Nanobody substitutions against the toxin HigB-2

HigB-2 is the toxin of a bacterial toxin–antitoxin pair. The site addressed here spanned helices near both ends of its chain, with a neighbouring strand and loops. No experimental measurements were used, so all structures and binding effects are computational predictions.

Target sequence: MVIKETSVFTKLVNELLDHESYRLLQLRLVADPEAGQLIPGTGGLRKIRWQGSGRGKRGGVRVIYYWAVREAVVLMLLMYGKNEQDDLTAAQKKVLVALVREEFR

Starting nanobody: QVQLQESGGGLVQAGGSLRLSCAASGSISDFDYVGWYRQAPGKQREFVAISFAGFINYAGSVKGRFTISRDNAKNTVYLQMNSLEPEDTAVYYCNVLRGKVDYWGQGTQVTVSA

Here is the predicted structure of the unmutated complex.
Amino acid sequence: MVIKETSVFTKLVNELLDHESYRLLQLRLVADPEAGQLIPGTGGLRKIRWQGSGRGKRGGVRVIYYWAVREAVVLMLLMYGKNEQDDLTAAQKKVLVALVREEFR
Amino acid sequence: QVQLQESGGGLVQAGGSLRLSCAASGSISDFDYVGWYRQAPGKQREFVAISFAGFINYAGSVKGRFTISRDNAKNTVYLQMNSLEPEDTAVYYCNVLRGKVDYWGQGTQVTVSA
Repeated sequence: MVIKETSVFTKLVNELLDHESYRLLQLRLVADPEAGQLIPGTGGLRKIRWQGSGRGKRGGVRVIYYWAVREAVVLMLLMYGKNEQDDLTAAQKKVLVALVREEFR
Repeated sequence: QVQLQESGGGLVQAGGSLRLSCAASGSISDFDYVGWYRQAPGKQREFVAISFAGFINYAGSVKGRFTISRDNAKNTVYLQMNSLEPEDTAVYYCNVLRGKVDYWGQGTQVTVSA
């Protein structure tokens, strides 16, 4: 099993989540790639809530990822602060689905 | 290839407002990550605001005061800065990530006097 990051995710994780908290998220997903809840209408995108250290500019985040079962890949797509948005719009779902398709074409 | 040009910086009194613009030479789409970063003298560059596919994130120090937006028809990214403080003094950089390639502008100076 491999964890891969989109370039967008790599920038976001560096800004929004401390290194130790991200390491724990990676361990959680290696242990259970289905830990996140399926997002309806996306063909398999998942959302998981995660906590940072709780200090400074970083806090709780939402992480969007895709578990590619055939490839044995967890694709980390996006991260955002929990207070910025709760639900994805249809337009947002389309962009994220397109990112998955580009990664696995 | 994307070329970025920031404008709208300048000198402003504390409590004032500025609007930064970042003009892109090529089309910007919802698949592009766009952001504003800043760097004060002797400090590391820090993120200010990030937008991707309608998801927006702000640095804690500017949340509630700054607003990132974009106008795809004009290929322009904006940063509205309200309630400016002397600590906001920095060079502000526009950033676009397309695929795996980062593009950066040359920066615009913002100076907030007490």

Numbering is sequential along each chain, rather than by an antibody scheme. Substitutions always belong to the binder, and the residues they contact belong to the target. Each design was made from the baseline, the best design up to that point, and compared with it.

The first design was F55→L/N57→G/G99→R. In CDR2, F55 had lain against target L78, Y80, Q85, L88, Q92 and L96, while N57 touched L16 and Y80 and hydrogen-bonded to the G81 backbone. G99 in CDR3 had only grazed S7. The design came out far behind in the prediction, with no reliable pose. Shrinking both CDR2 side chains may have left the surface around target Y80 poorly covered.

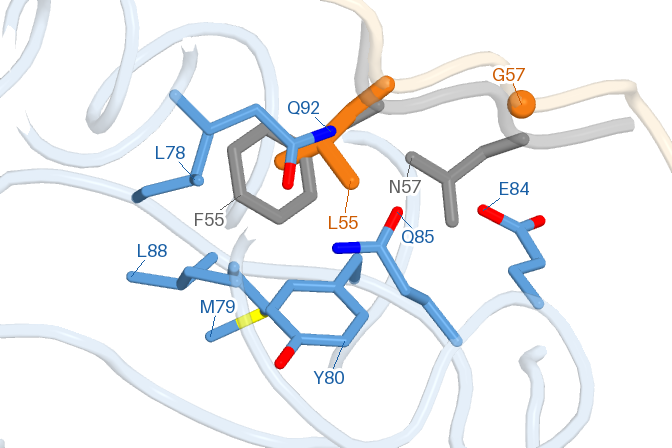
F55→L and N57→G near target L78, Y80 and Q92, with old side chains gray, new ones orange and target residues blue. These views use one predicted model apiece and draw its polar contacts as dashes; the discussion ignores those that don't recur across predictions.

F52→K/F55→Y/N57→W changed the same two CDR2 positions along with F52, which had rested on target V8, L78 and L99. The prediction put it far behind, and its placement was uncertain. A lysine among those hydrocarbon side chains would probably be costly to bury, though the bulky tryptophan could also have interfered.

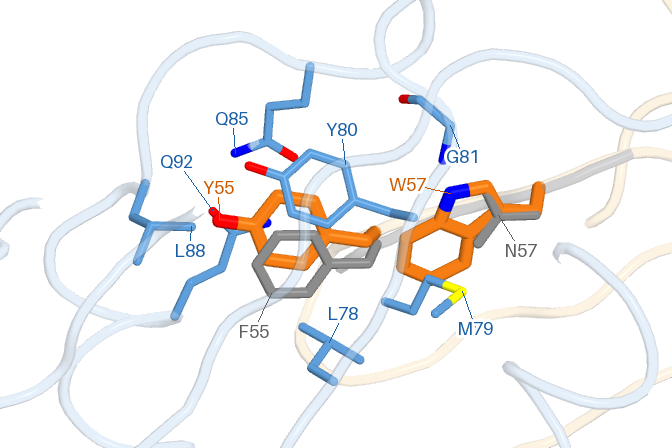
N57→W and F55→Y near target L78, Y80 and G81, with the variant laid onto the earlier pose.

F31→L/F52→L/F55→L exchanged three rings for leucines. F31 in CDR1 had touched target V95 and A98, and the other two had shared L78. This design came out behind, without a dependable model of the complex. Leucine preserves hydrophobic character, so the size or flatness of at least one ring may have mattered.

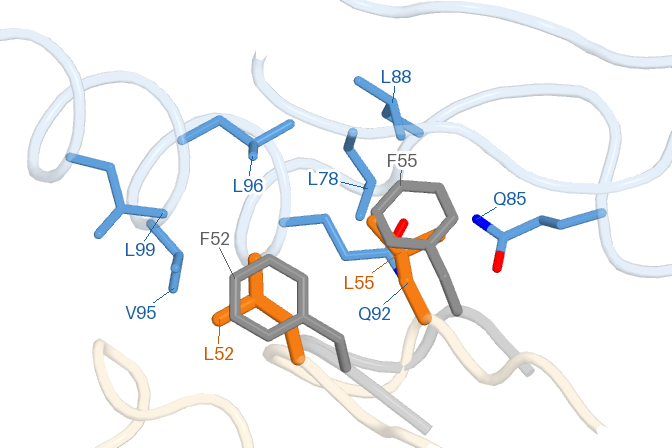
F55→L and F52→L near target L78, Q92, L96 and L99.

Next came Y33→R/I50→L/F55→Y. Y33 in CDR1 had contacted target V8, K11 and L12, I50 in CDR2 had met L12 and E15, and F55 had covered the patch around L78. It fell far behind in the prediction and could not be placed with confidence. Arginine beside target K11 and two nonpolar residues was a plausible liability.

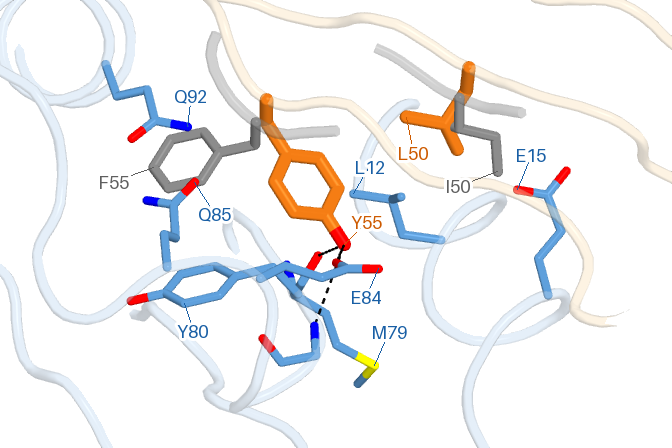
F55→Y and I50→L near target L12, E15, Y80 and Q92.

L97→M/K100→Y altered CDR3, where L97 had lain against target S7, V8 and K11, and K100 had scarcely reached S7. The predicted result was far behind the baseline. No trustworthy pose emerged, and the old contacts did not explain the loss.

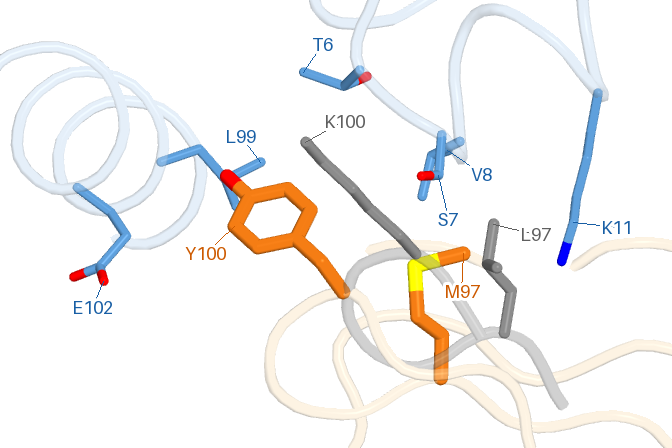
L97→M and K100→Y near target S7, V8, K11 and L99.

F31→T/Y33→F/K100→Y replaced the CDR1 rings that had touched target V95 and A98 (F31) and V8, K11 and L12 (Y33), plus the lysine near S7. It came out ahead in the prediction, and all three substitutions entered the baseline. The pose shifted. T31 kept V95, F33 settled against V8, V95 and L99, and Y100 lay along L99, E102 and E103, hydrogen-bonding to the L99 backbone. Binder F52 traded V8 for Q92, I50 moved from L12 to V8, and framework Y37 reached K11. Removing the hydroxyl at position 33 probably suited its nonpolar surroundings, while Y100 extended the grip on the C-terminal helix, but no single substitution could be credited.

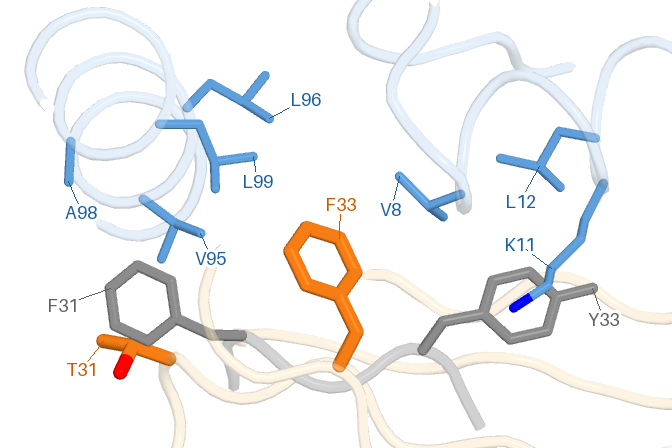
Y33→F and F31→T near target V8, K11, V95 and L99.

In G54→D/F55→Y/I56→Y, G54 had been only marginally in contact with target Q92, and I56 with E84, while F55 now sat on L12, L78, Y80 and Q92. The prediction placed this design behind. D54 hydrogen-bonded to T89 and Q92, Y55 bonded to the M79 backbone but left L12, and Y56 remained peripheral. Binder A53 lost its contact and backbone hydrogen bond with Q92. The new polar bonds apparently did not repay those losses.

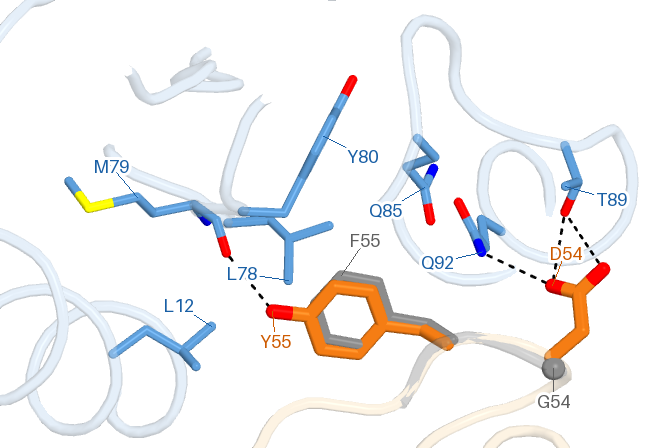
F55→Y and G54→D near target M79, Y80, T89 and Q92.

I50→Q/Y100→I replaced the isoleucine on target V8 and the tyrosine along L99, E102 and E103. It finished far behind in the prediction, with its pose unresolved. Glutamine would bring a polar amide to a nonpolar contact, and isoleucine has neither tyrosine's reach nor its hydroxyl, so either could have contributed.

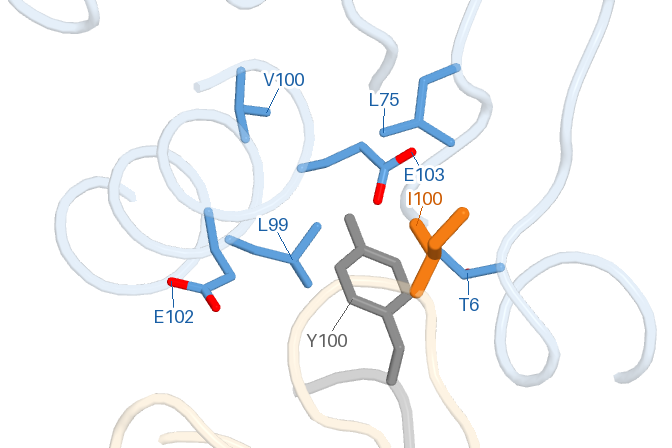
Y100→I near target L99, E102 and E103.

I50→V/F52→W/L97→V kept all three positions hydrophobic. I50 had touched target V8, F52 had met L78, Q92 and V95, and L97 had brushed S7 and V8. The design came out far behind and gave no credible pose. Tryptophan may have crowded its space, while the shorter valines may have fallen short of V8.

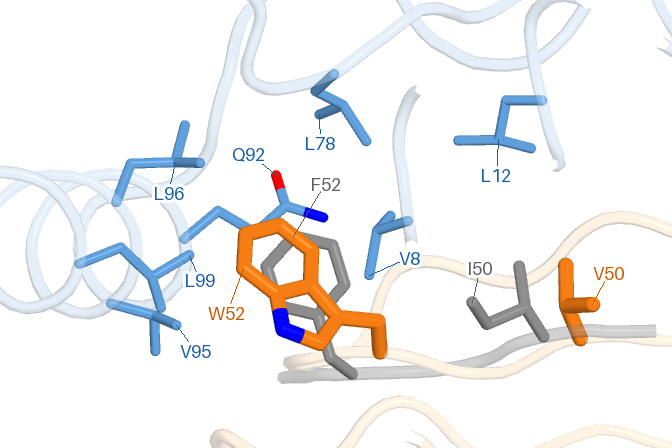
F52→W and I50→V near target V8, L78, Q92 and V95.

N95→T/L97→Y/G99→L changed CDR3 residues that had only skimmed target K11, the S7–V8 pair and L99, respectively. The prediction left it far behind, with no settled placement. Such light contacts explained little, although replacing glycine might have disturbed the loop that carried binder Y100.

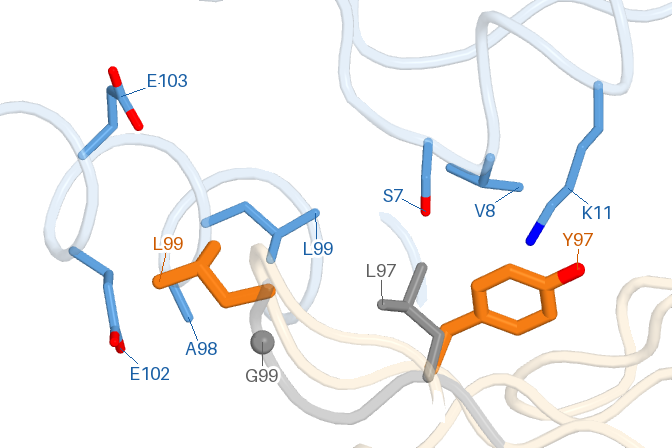
G99→L and L97→Y near target S7, V8 and L99, with the variant laid onto the earlier pose.

F52→V/Y58→F/L97→F removed the ring on target L78, Q92 and V95, and changed residues lightly touching E15 (Y58) and S7 and V8 (L97). This one came out far behind in the prediction. The binder shifted, with V52 on V8 and L12, F97 on S7 and K11, and a backbone hydrogen bond between F58 and target R58. Binder T31 and F33 both left V95, and F33 also left L99. Valine may have been too small to hold the binder against the C-terminal helix.

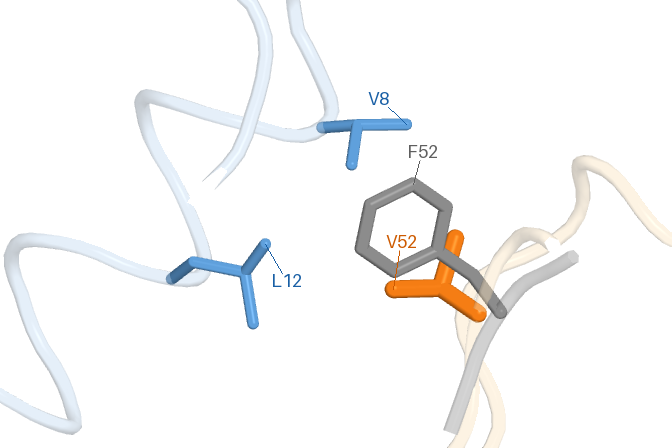
F52→V near target V8 and L12, with the old binder laid onto the new pose.

F33→Y/Y100→K restored two starting residues while keeping T31. F33 had contacted target V8, V95 and L99, and Y100 had contacted L99, E102 and E103. The reversion landed far behind in the prediction. The pose slid back toward the original, with Y33 on V8 and K11, and K100 hardly reaching S7. T31 alone was therefore insufficient, and the earlier gain appeared to need F33, Y100 or both.

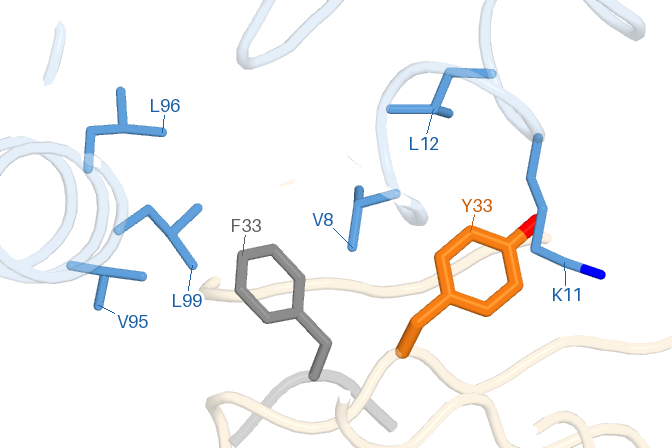
F33→Y near target V8, K11, V95 and L99.

With T31→V/F52→M/A59→V, the old residues had touched target V95 (T31), L78, Q92 and V95 (F52), and, faintly, E15 (A59). It came out far behind in the prediction. V31 kept V95 and V59 gained firmer contact with E15, but M52 held Q92 and V95 without reaching L78. That missing link to the strand was a plausible cause, though it was not isolated.

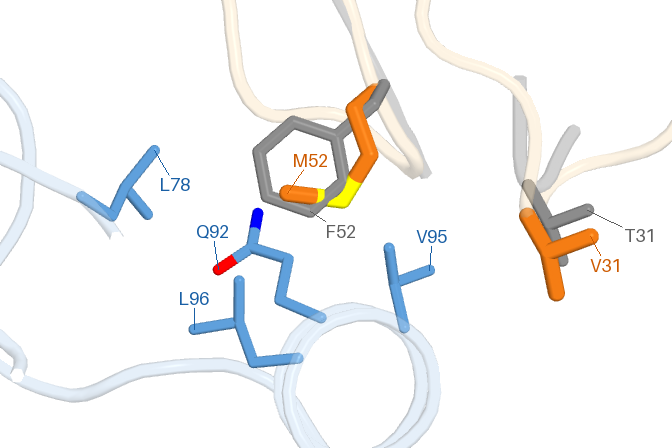
F52→M and T31→V near target L78, Q92 and V95.

F33→Q/F52→P/G54→L replaced both rings bordering target V95, along with the glycine at the edge of Q92. The prediction set it far behind and offered no reliable complex. Glutamine would poorly match the hydrophobic patch, and proline and leucine could each have distorted the CDR2 turn.

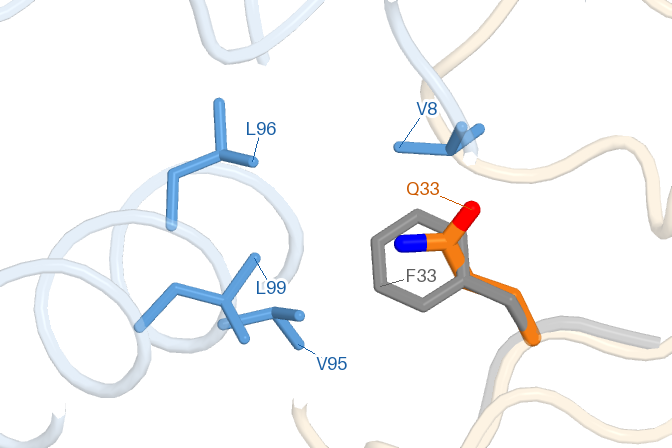
F33→Q near target V8, V95 and L99, with the variant laid onto the earlier pose.

In F52→W/N57→S/D102→E, F52 had rested on target L78, Q92 and V95, N57 had touched L12, and binder D102 had formed a salt bridge with K11. Again the predicted outcome was far behind, with the pose in doubt. Tryptophan may have been too large, and glutamate, despite keeping the charge, could have misaligned the bridge.

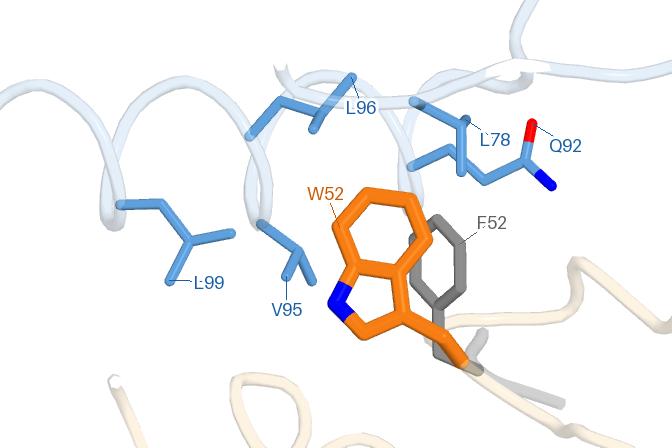
F52→W near target L78, Q92, V95 and L96.

L97→G/D102→Y removed the leucine skirting target S7 and V8 and the aspartate paired with K11. The design trailed far behind in the prediction and lacked a convincing pose. Tyrosine cannot form that salt bridge, and glycine may have loosened CDR3.

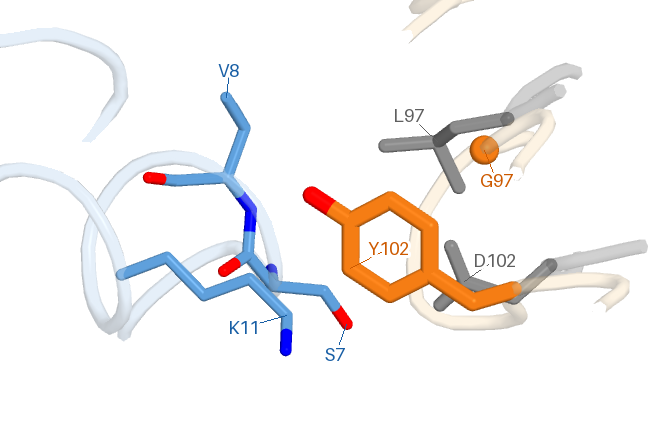
D102→Y and L97→G near target S7, V8 and K11.

N57→S/L97→M changed the asparagine on target L12 and the same lightly engaged leucine. The pair came out ahead in the prediction and was carried into the baseline. S57 hydrogen-bonded to E84 and M97 made firmer contact with V8, although binder F55 lost L12 and K63 lost its salt bridge to E84. A short hydroxyl side chain plausibly suited the acidic loop, and flexible methionine could reach V8. Each had appeared in a design that fell far behind, so their value probably depended on the accompanying residues.

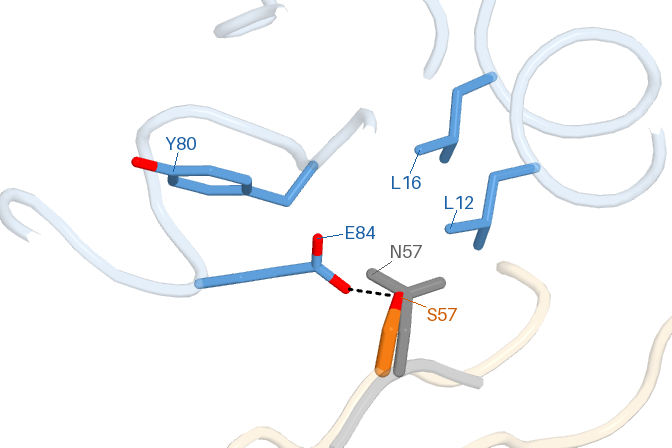
N57→S near target L12, L16, Y80 and E84.

I50→L/Y58→E/M97→F followed. I50 and M97 had both touched target V8, and Y58 had just grazed E84. The prediction put it ahead, making it the new baseline. L50 kept V8, E58 stayed marginal, and F97 spanned V8 and L99. A ring bridging the two helices was the most visible explanation, though the substitutions were not separated. F97 had sat differently in the earlier design with V52, suggesting that it relied on the surrounding pose.

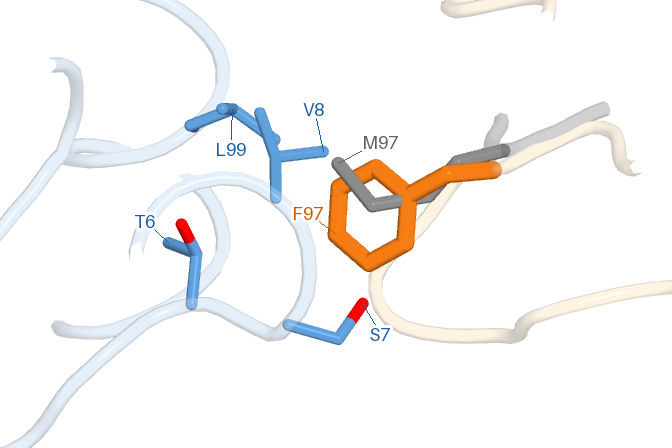
M97→F near target S7, V8 and L99.

F33→Y/F52→L altered the ring on target V8, V95 and L99 and the ring on L78, Q92 and V95. It came out far behind in the prediction, and its placement was unreliable. An added hydroxyl and a smaller side chain may both have disrupted the nonpolar centre of the interface.

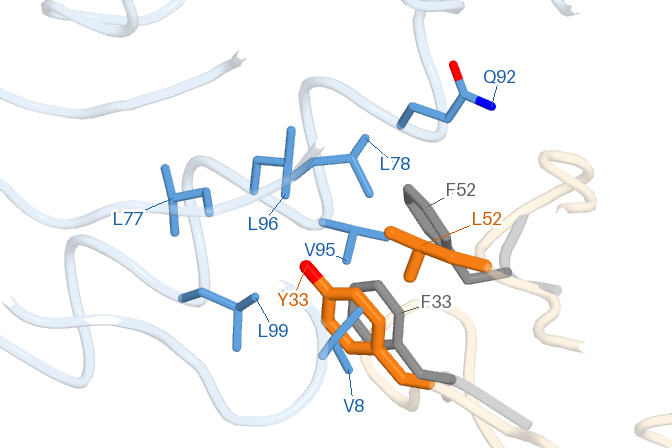
F33→Y and F52→L near target V8, L78, V95 and L99.

The best design overall carried F31→T/Y33→F/I50→L/N57→S/Y58→E/L97→F/K100→Y. It came out far ahead of the starting nanobody in the prediction, with a confidently modelled interface.

Final nanobody: QVQLQESGGGLVQAGGSLRLSCAASGSISDTDFVGWYRQAPGKQREFVALSFAGFISEAGSVKGRFTISRDNAKNTVYLQMNSLEPEDTAVYYCNVFRGYVDYWGQGTQVTVSA

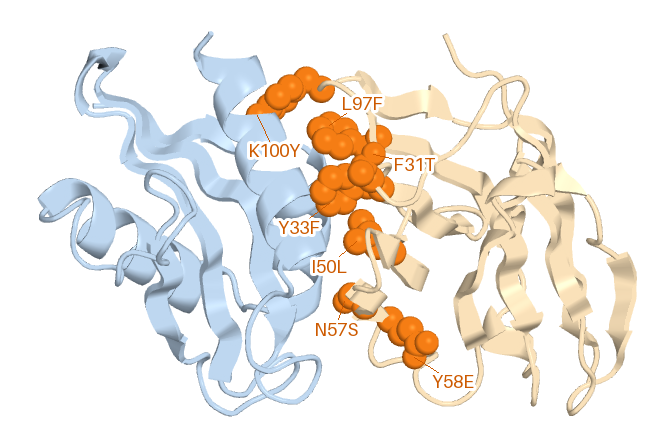
The whole final complex, with the target pale blue, the binder pale orange and side chains that differ from the start as orange spheres.

The predictions favored hydrophobic coverage of target V8, L78, V95 and L99. Binder F33 and F97 bridged the helices, L50 supported them at V8, and F52 and F55 linked the strand to Q92. Around that centre, they favored tyrosine at binder position 100 along the C-terminal helix, aspartate at 102 paired with target K11, serine at 57 bonding to E84, and an intact backbone hydrogen bond from A53 to Q92. Small T31 sufficed at the edge of target V95.

Every design that replaced binder F52, F55 or D102 came out behind, as did those with a polar group at position 33 in place of phenylalanine. The predictions thus favored keeping those residues and avoiding charge or extra polarity in the centre. Because substitutions always came in groups, these preferences are best read as a combination, with each side chain depending on its neighbours.